Designing an antibody Fv against the RecR Toprim domain

The target is the Toprim domain of recombination protein RecR from Ureaplasma parvum serovar 3.

Target sequence: TKLMIVTTNEDLERIESANIYNGLYHITNGEISLRKNVVIEHTNIKTIKERVLNGSFKEIIIATSYTHDGEVTADYIIRMLEDIKDLQIYRIGFGIP

Starting Fv, numbered sequentially along each chain: VH: QVQLQESGPGLVKPSETLSLTCTVSGFSISGNSWHWVRQAPGKGLEWLGVIRNGGGTEYNTPFTSRLTISVDTSKNQFSLKLSSVTAADTAVYYCARALTAYLDHWGQGTLVTVSS VL: EIVLTQSPDFQSVTPKEKVTITCRASQSIDSGLHWYQQKPDQSPKLLIKHASILLSGIPSRFSGSGSGTDFTLTINSLEAEDAATYYCQQSYGRPYTFGQGTKLEIK

The predicted pose of the binder on its target:
Amino acid sequence: TKLMIVTTNEDLERIESANIYNGLYHITNGEISLRKNVVIEHTNIKTIKERVLNGSFKEIIIATSYTHDGEVTADYIIRMLEDIKDLQIYRIGFGIP
Amino acid sequence: QVQLQESGPGLVKPSETLSLTCTVSGFSISGNSWHWVRQAPGKGLEWLGVIRNGGGTEYNTPFTSRLTISVDTSKNQFSLKLSSVTAADTAVYYCARALTAYLDHWGQGTLVTVSS
Amino acid sequence: EIVLTQSPDFQSVTPKEKVTITCRASQSIDSGLHWYQQKPDQSPKLLIKHASILLSGIPSRFSGSGSGTDFTLTINSLEAEDAATYYCQQSYGRPYTFGQGTKLEIK
């Protein structure tokens, strides 16, 4: 099964309204940001690993923003999950045509 | 194991369109960002643009009117077209993969010469 | 556009010495700086991501530091195979940009 990681409820709603995805979501409620002093404890990012370990996900789709903060957040998630076998990790950005 | 290989004509006449294809093996093209970077002989690296999953593209400012990057998922390939070329477009062209913001896999590069 | 200026442009170095290469950004780019090595007639190879994170398989003599505008790539105890051109690249802003490169040669 698929898990898509999004930053906000608004992003989830955009993806749902486009009717292009039929898996589950994880909402981080923010992105890691040195400039904005947003640390990981302010987000739901750490709970991703436990959810993946306790589920039957084979594909993780990281849909954080295509900004510096979104890419740093995406890279953190990738590193957090890299020791999990048989997991395919994909990255998407915003800007659906 | 991800491998990227550029292909296309090595010689292009001025005013014509430079066209290159990058074949990706060992990895699905979907779910990643795919970049083109070039390097004129004896010069540094110049980022040209990217195509992201879903088809969104971003191009470096000088190329916005001349550059098209596209994907063919059935062939696991992505492509570059650069129109109206001049001698200034002579360079080694690299395709590259990014999962996030850095280019962690690069093709071997292909020299394209623009000459009459 | 964000300009990256590397120093020095060229350096001739003796094996086993410590080498430092700097990259200065025209505005703050947080940690959004990455270092590449390009040996003659080869494609670039990513060494360090996000200023300081060394990629798997890269020798531990390489390290990176910095944040904001000033970044450093360090090679502790230079080896002959480290003769190459080094590039920094920023991903903080669009378009992505590269520094002009720093060429290291062996004395």
């Amino acid at each position: 099964t698929k898990l898509m990681i999004v930053t906000t409820n608004e992003d989830l709603e955009r993806i749902e309204s486009a009717n292009i995805y039929n898996g589950l979501y994880h909402i981080t409620n923010g992105e890691i940001s040195l400039r904005k002093n947003v640390v990981i404890e302010h987000t739901n990012i750490k709970t991703i690993k436990e959810r993946v370990l306790n589920g039957s996900f084979k594909e993780i789709i990281i849909a954080t923003s295509y900004t510096h903060d979104g890419e740093v957040t995406a890279d953190y998630i990738i590193r957090m999950l890299e020791d999990i076998k048989d997991l395919q990790i994909y990255r998407i950005g915003f800007g659906i045509p | 194991q991800v491998q990227l290989q550029e292909s296309g004509p090595g010689l292009v006449k001025p005013s014509e369109t430079l066209s290159l294809t990058c074949t990706v093996s060992g990895f699905s093209i979907s779910g990643n960002s795919w970049h083109w970077v070039r390097q004129a002989p004896g010069k540094g690296l110049e980022w040209l643009g990217v195509i992201r999953n879903g088809g969104g593209t971003e191009y470096n400012t000088p190329f916005t009117s001349r550059l098209t990057i596209s994907v063919d998922t059935s062939k696991n390939q992505f492509s570059l077209k650069l129109s109206s070329v001049t001698a200034a477009d002579t360079a080694v062209y690299y395709c590259a993969r990014a999962l996030t913001a850095y280019l962690d896999h690069w093709g071997q590069g292909t020299l394209v010469t623009v000459s009459s | 556009e964000i300009v990256l200026t590397q120093s020095p442009d060229f350096q001739s170095v003796t094996p086993k010495e410590k080498v430092t290469i700097t990259c200065r950004a025209s505005q703050s780019i947080d940690s959004g700086l990455h270092w590449y090595q390009q040996k003659p007639d080869q494609s670039p190879k990513l060494l360090i991501k996000h200023a300081s994170i060394l990629l798997s398989g890269i020798p531990s003599r390489f390290s990176g530091s910095g944040s904001g505008t000033d970044f450093t790539l360090t090679i502790n105890s230079l080896e002959a195979e480290d003769a190459a051109t080094y590039y920094c690249q920023q991903s903080y802003g669009r378009p992505y940009t590269f520094g002009q490169g720093t060429k290291l040669e062996i004395k």

All structures and outcomes here are computed predictions, not measurements.

Design 1. With the starting Fv as template, editing heavy Ser30 to Ile, heavy Leu99 to Lys and light Ile53 to Arg ranks worse. Heavy Leu99 in CDR-H3 rests against target Ile78, Tyr90 and Arg91, and light Ile53 in CDR-L2 against target Arg79. Both nonpolar side chains become charged, but no reliable complex emerges to show which edit matters.

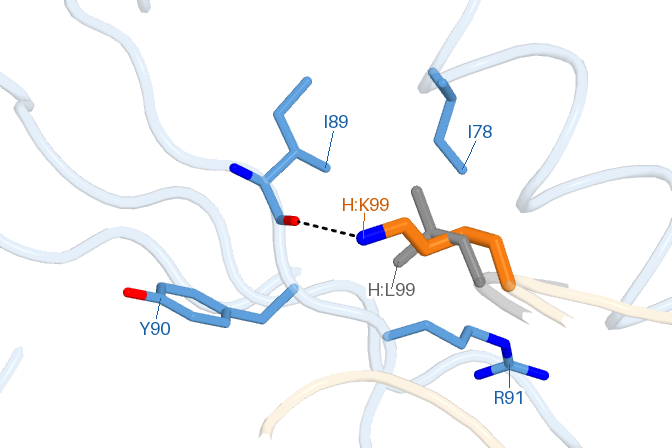
Heavy Leu99 to Lys, with the old side chain gray, the new one orange, and target Ile78, Ile89, Tyr90 and Arg91 blue. Dashes in these pictures mark polar contacts in a single prediction; the discussion ignores those that don't recur across predictions.

Design 2. Heavy Arg52 to Glu, heavy Asn53 to Arg and light Asp30 to His are computed to be strongly unfavorable. In the template's CDR-H2, Arg52 lies against target Tyr66 and Asn53 against target Ile92, while light Asp30 meets target His68. Reversed charge or added bulk may disturb these contacts, though the new binding geometry is uncertain.

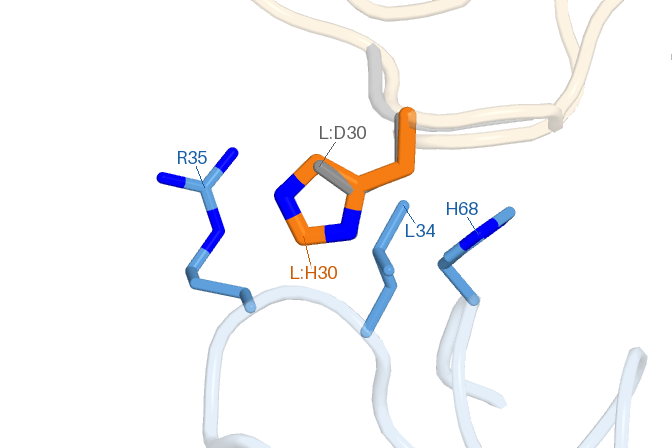
Light Asp30 to His, overlaid on the template's pose, near target Leu34, Arg35 and His68.

Design 3. With heavy Leu99 to Ile, light Ser31 to Glu and light Tyr92 to Glu, the modelled interface deteriorates sharply. The edits remove a CDR-L3 tyrosine that hydrogen-bonds to target Arg35 and leans on His68. The Fv cannot be placed reliably; possibly the added carboxylates also suit this region poorly, given target Asp69 and Glu71.

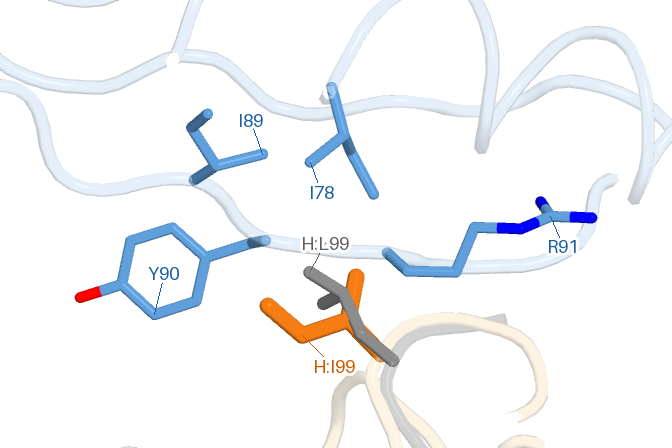
Heavy Leu99 to Ile beside target Ile78, Ile89, Tyr90 and Arg91.

Design 4. Heavy Ser30 to Ile, Gly54 to Ile and Leu99 to Lys are predicted to strengthen binding, and this becomes the template. Heavy Lys99 gives up packing with target Tyr90, keeps Ile78 and Arg91, and hydrogen-bonds to the Ile89 backbone. Lysine can do both jobs because a hydrocarbon stem carries its amine. Heavy Ile54 adds nonpolar contact with target Ile92, while heavy Ile30 only grazes target Tyr90. Design 1 shares the edits at 30 and 99, so their effect appears to depend on what accompanies them.

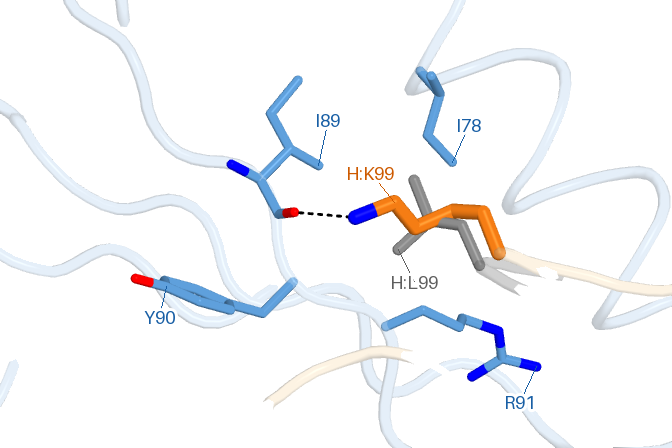
Heavy Leu99 to Lys with target Ile78, Ile89, Tyr90 and Arg91.

Design 5. Heavy Lys99 to Tyr, light Ile53 to Trp and light Arg94 to Tyr rank far worse. Rigid rings replace the flexible donors that reach the target backbone, heavy Lys99 at Ile89 and light Arg94 at Tyr66. Crowding is plausible, but there is no dependable model of the new contacts.

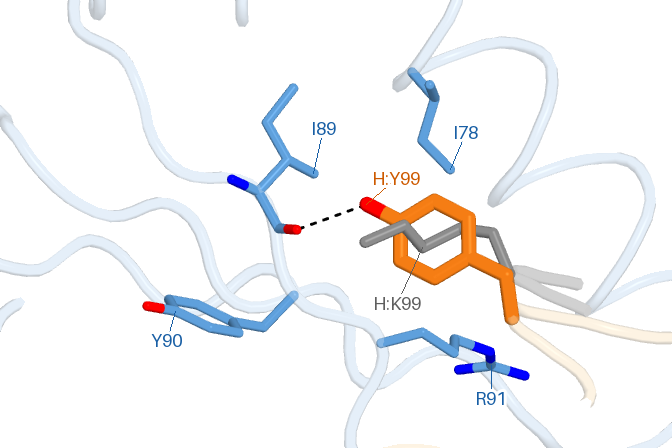
Heavy Lys99 to Tyr near target Ile78, Ile89, Tyr90 and Arg91.

Design 6. Editing heavy Glu58 to Thr, Thr100 to Asn and Tyr102 to Ala is predicted to weaken binding greatly. In CDR-H3, Thr100 fits against target Glu71, Ala74 and Asp75 on a helix, and Tyr102 both covers and hydrogen-bonds to Asp75. Alanine has neither ring nor hydroxyl, which may help explain why no clear binding mode is found.

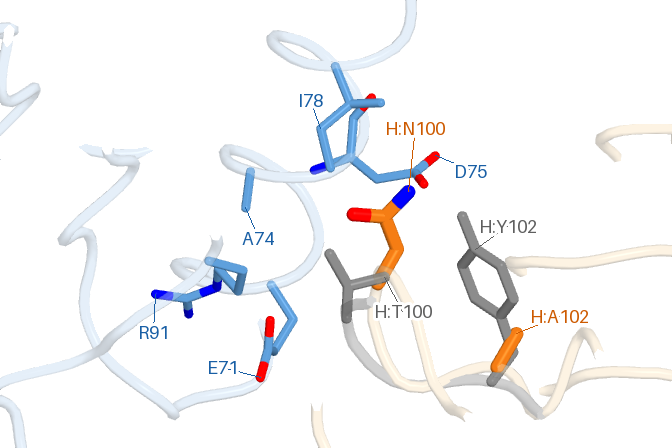
Heavy Thr100 to Asn and Tyr102 to Ala, overlaid on the template's pose, near target Glu71, Ala74 and Asp75.

Design 7. The combination of heavy Glu58 to Tyr, heavy Tyr102 to Lys and light Ile29 to Gln is computed to be highly unfavorable. Of these positions, only heavy 102 has substantial contact in the template. Lysine could in principle pair with target Asp75, yet the Fv's placement is unresolved, hinting that opposite charge does not replace the tyrosine's fit.

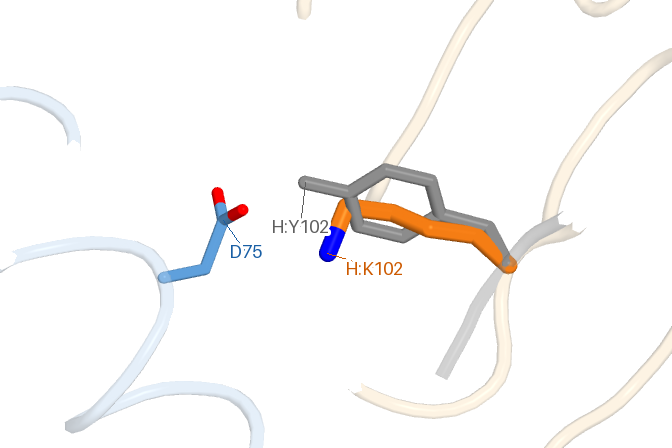
Heavy Tyr102 to Lys, overlaid on the template's pose, beside target Asp75.

Design 8. After heavy Ala101 to Ser, light Ile53 to Arg and light Pro95 to Leu, the modelled interface improves, and all three edits enter the template. The contacts do not explain the gain. Heavy Ser101 meets target Glu71 as alanine did, light Leu95 makes no lasting contact, and light Arg53 sits near the similarly charged target Arg79. Light Lys49 is no longer close to that arginine, but light Arg94 loses its bond to target Tyr66.

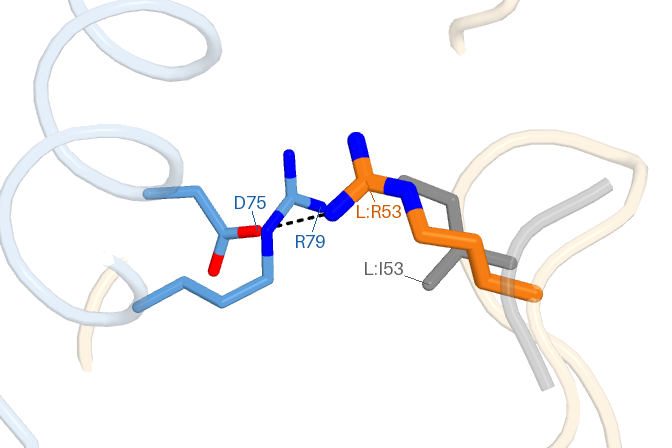
Light Ile53 to Arg near target Asp75 and Arg79.

Design 9. Heavy Ile54 to Leu, heavy Lys99 to Leu and light Arg53 to Ile rank worse. The two reversions recover their original packing, but heavy Leu99 cannot hydrogen-bond to target Ile89. Heavy Leu54 merely brushes target Gly93, whereas isoleucine lies against target Ile92 and Phe94. Either loss could outweigh the restored contacts.

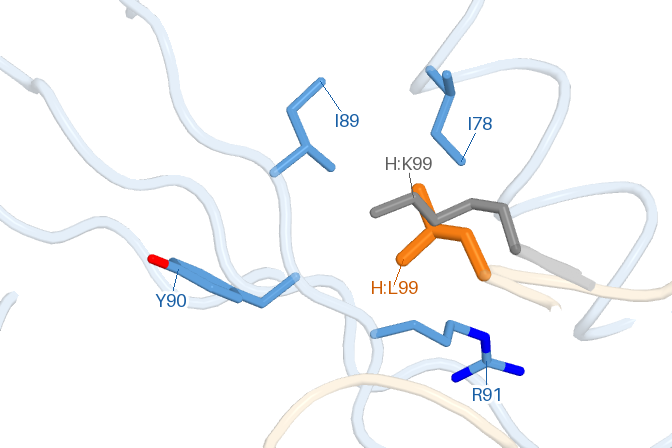
Heavy Lys99 to Leu beside target Ile78, Ile89, Tyr90 and Arg91.

Design 10. Heavy Ile54 to Gly, heavy Thr100 to Tyr and light Ser31 to Leu are predicted to weaken binding markedly. Glycine removes the side chain touching target Ile92 and Phe94, and tyrosine may be too large for threonine's place against target Ala74 and its neighbors. Without a trustworthy complex, both explanations remain inferences.

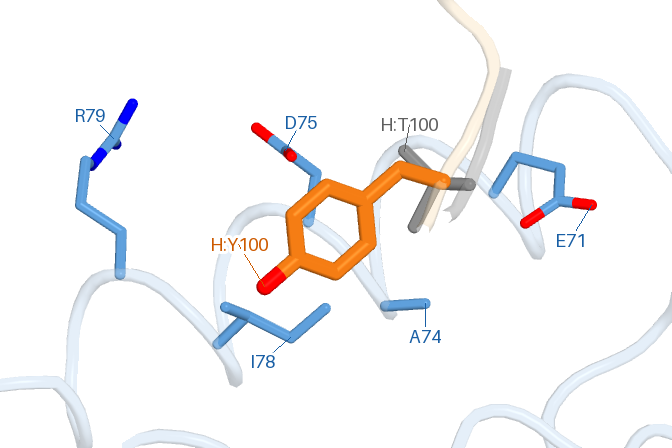
Heavy Thr100 to Tyr, overlaid on the template's pose, near target Glu71, Ala74, Asp75 and Ile78.

Design 11. Heavy Ile54 to Val, light Asp30 to Glu and light Lys49 to Arg are computed to be favorable, giving a new template. Light Arg49, a framework residue, forms a salt bridge with target Asp75, which lysine hardly reached, and lies against target Arg79 despite their like charges. In CDR-L1, the longer Glu30 hydrogen-bonds to target His68 while staying against Leu34 and near Asp69. Heavy Tyr102 gains a hydrogen bond to target Arg79, and light Arg53 is no longer near that charge. These changes seem to outweigh the packing lost at heavy 54.

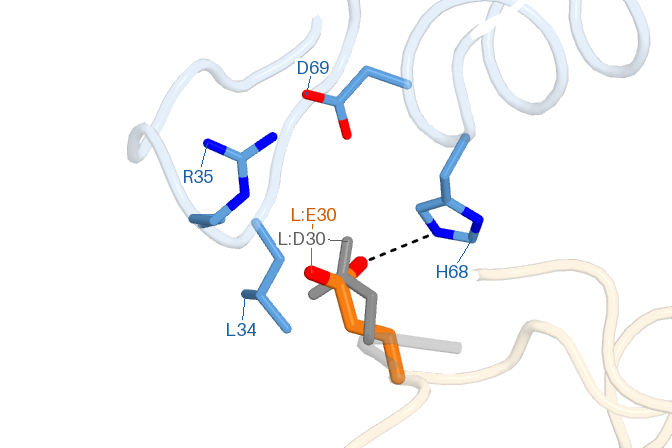
Light Asp30 to Glu with target Leu34, Arg35, His68 and Asp69.

Design 12. On editing heavy Thr100 to Val, heavy Tyr102 to Ile and light Tyr92 to Gly, the modelled interface deteriorates severely. Valine preserves threonine's shape, but isoleucine cannot reproduce the hydrogen bonds to target Asp75 and Arg79, and glycine has no ring to set against target His68. No convincing arrangement is predicted, and the three effects cannot be separated.

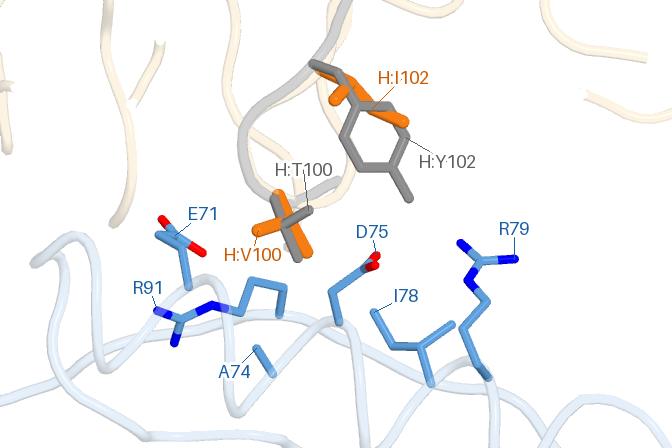
Heavy Thr100 to Val and Tyr102 to Ile, overlaid on the template's pose, near target Glu71, Ala74, Asp75 and Arg79.

Design 13. Heavy Ile30 to Val, heavy Gly31 to Tyr and light Ser91 to Tyr rank far worse. Both rings find partners, heavy Tyr31 at target Tyr90 and light Tyr91 at target Glu71, but the Fv shifts. The backbone hydrogen bond with target Arg91 passes from heavy Gly31 to Asn32 in CDR-H1, and heavy Tyr102 loses target Asp75 and Arg79. The new packing apparently fails to repay that loss.

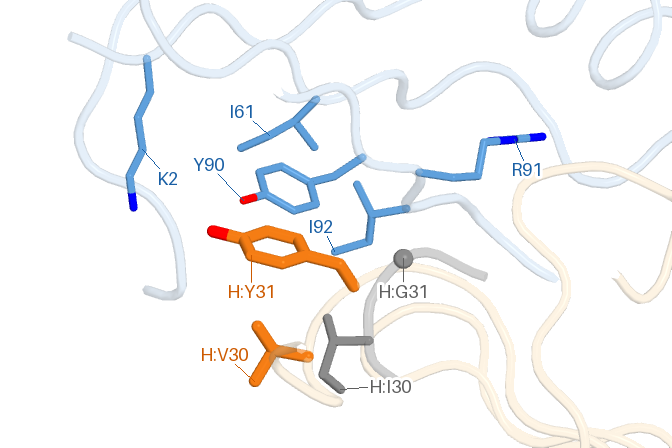
Heavy Gly31 to Tyr and Ile30 to Val near target Tyr90, Arg91 and Ile92.

Design 14. Light Glu30 to Gln, His50 to Lys and Tyr92 to Asn are computed to be very unfavorable. Light Glu30 and Tyr92 both engage target His68 in the template, whereas light His50 only skims target Asp75. Disruption around His68 may outweigh any relief of repulsion from target Asp69, although the new complex is too uncertain to tell.

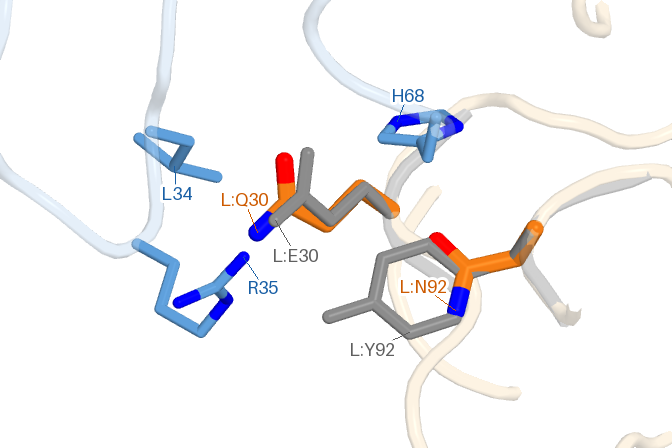
Light Glu30 to Gln and Tyr92 to Asn, overlaid on the template's pose, near target Leu34, Arg35 and His68.

Design 15. Heavy Tyr102 to His, light Glu30 to Leu and light His50 to Arg are predicted to weaken binding greatly. The Fv docks differently, with light Arg50 forming salt bridges to target Glu13 and Glu16, and light Leu30 against target Arg14 and Ser17. Heavy His102 has no consistent partner. The new patch seems a poor exchange for target His68, Asp75 and Arg79.

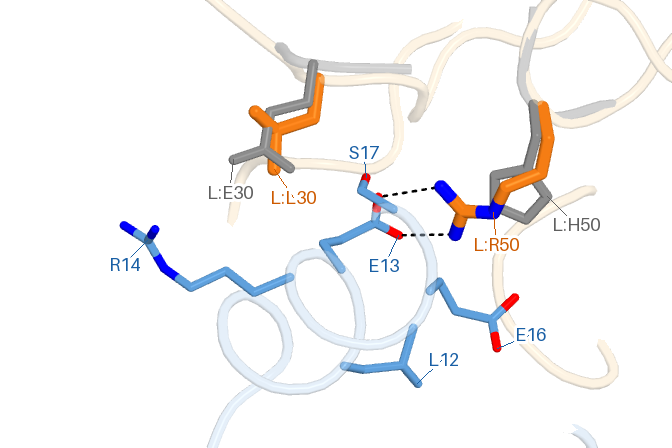
Light Glu30 to Leu and His50 to Arg, with the template overlaid on the new pose, near target Glu13, Arg14, Glu16 and Ser17.

The best overall is design 11, which accumulates the edits of designs 4, 8 and 11 and ranks far better than the starting Fv, with a confidently predicted interface.

Final sequence: VH: QVQLQESGPGLVKPSETLSLTCTVSGFSIIGNSWHWVRQAPGKGLEWLGVIRNVGGTEYNTPFTSRLTISVDTSKNQFSLKLSSVTAADTAVYYCARAKTSYLDHWGQGTLVTVSS VL: EIVLTQSPDFQSVTPKEKVTITCRASQSIESGLHWYQQKPDQSPKLLIRHASRLLSGIPSRFSGSGSGTDFTLTINSLEAEDAATYYCQQSYGRLYTFGQGTKLEIK

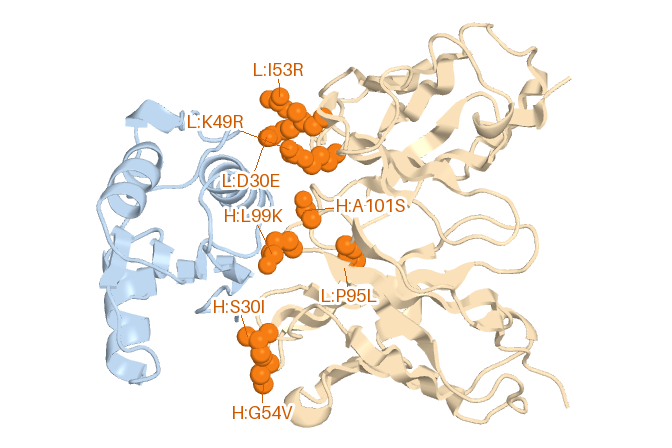
The final complex, with the target pale blue, the Fv pale orange and side chains that differ from the start as orange spheres.

Against this target, the predictions favor a binder centered on the helix bearing target Asp75 and Arg79. That means a compact threonine at heavy 100, a tyrosine's ring and hydroxyl at heavy 102, and an arginine at light 49 for the salt bridge. Along the target strand, they favor lysine at heavy 99, which combines packing with a bond to the Ile89 backbone, and glycine at heavy 31, paired with the Arg91 backbone. Around target His68, they favor glutamate at light 30 and tyrosine at light 92, while heavy Arg52 rests on target Tyr66.

The predictions disfavor designs that put large rings at heavy 31, 99 or 100, replace heavy Tyr102 or light Tyr92, or gain contacts at the cost of displacing the Fv. Because every design combines edits, each single-position preference is an inference.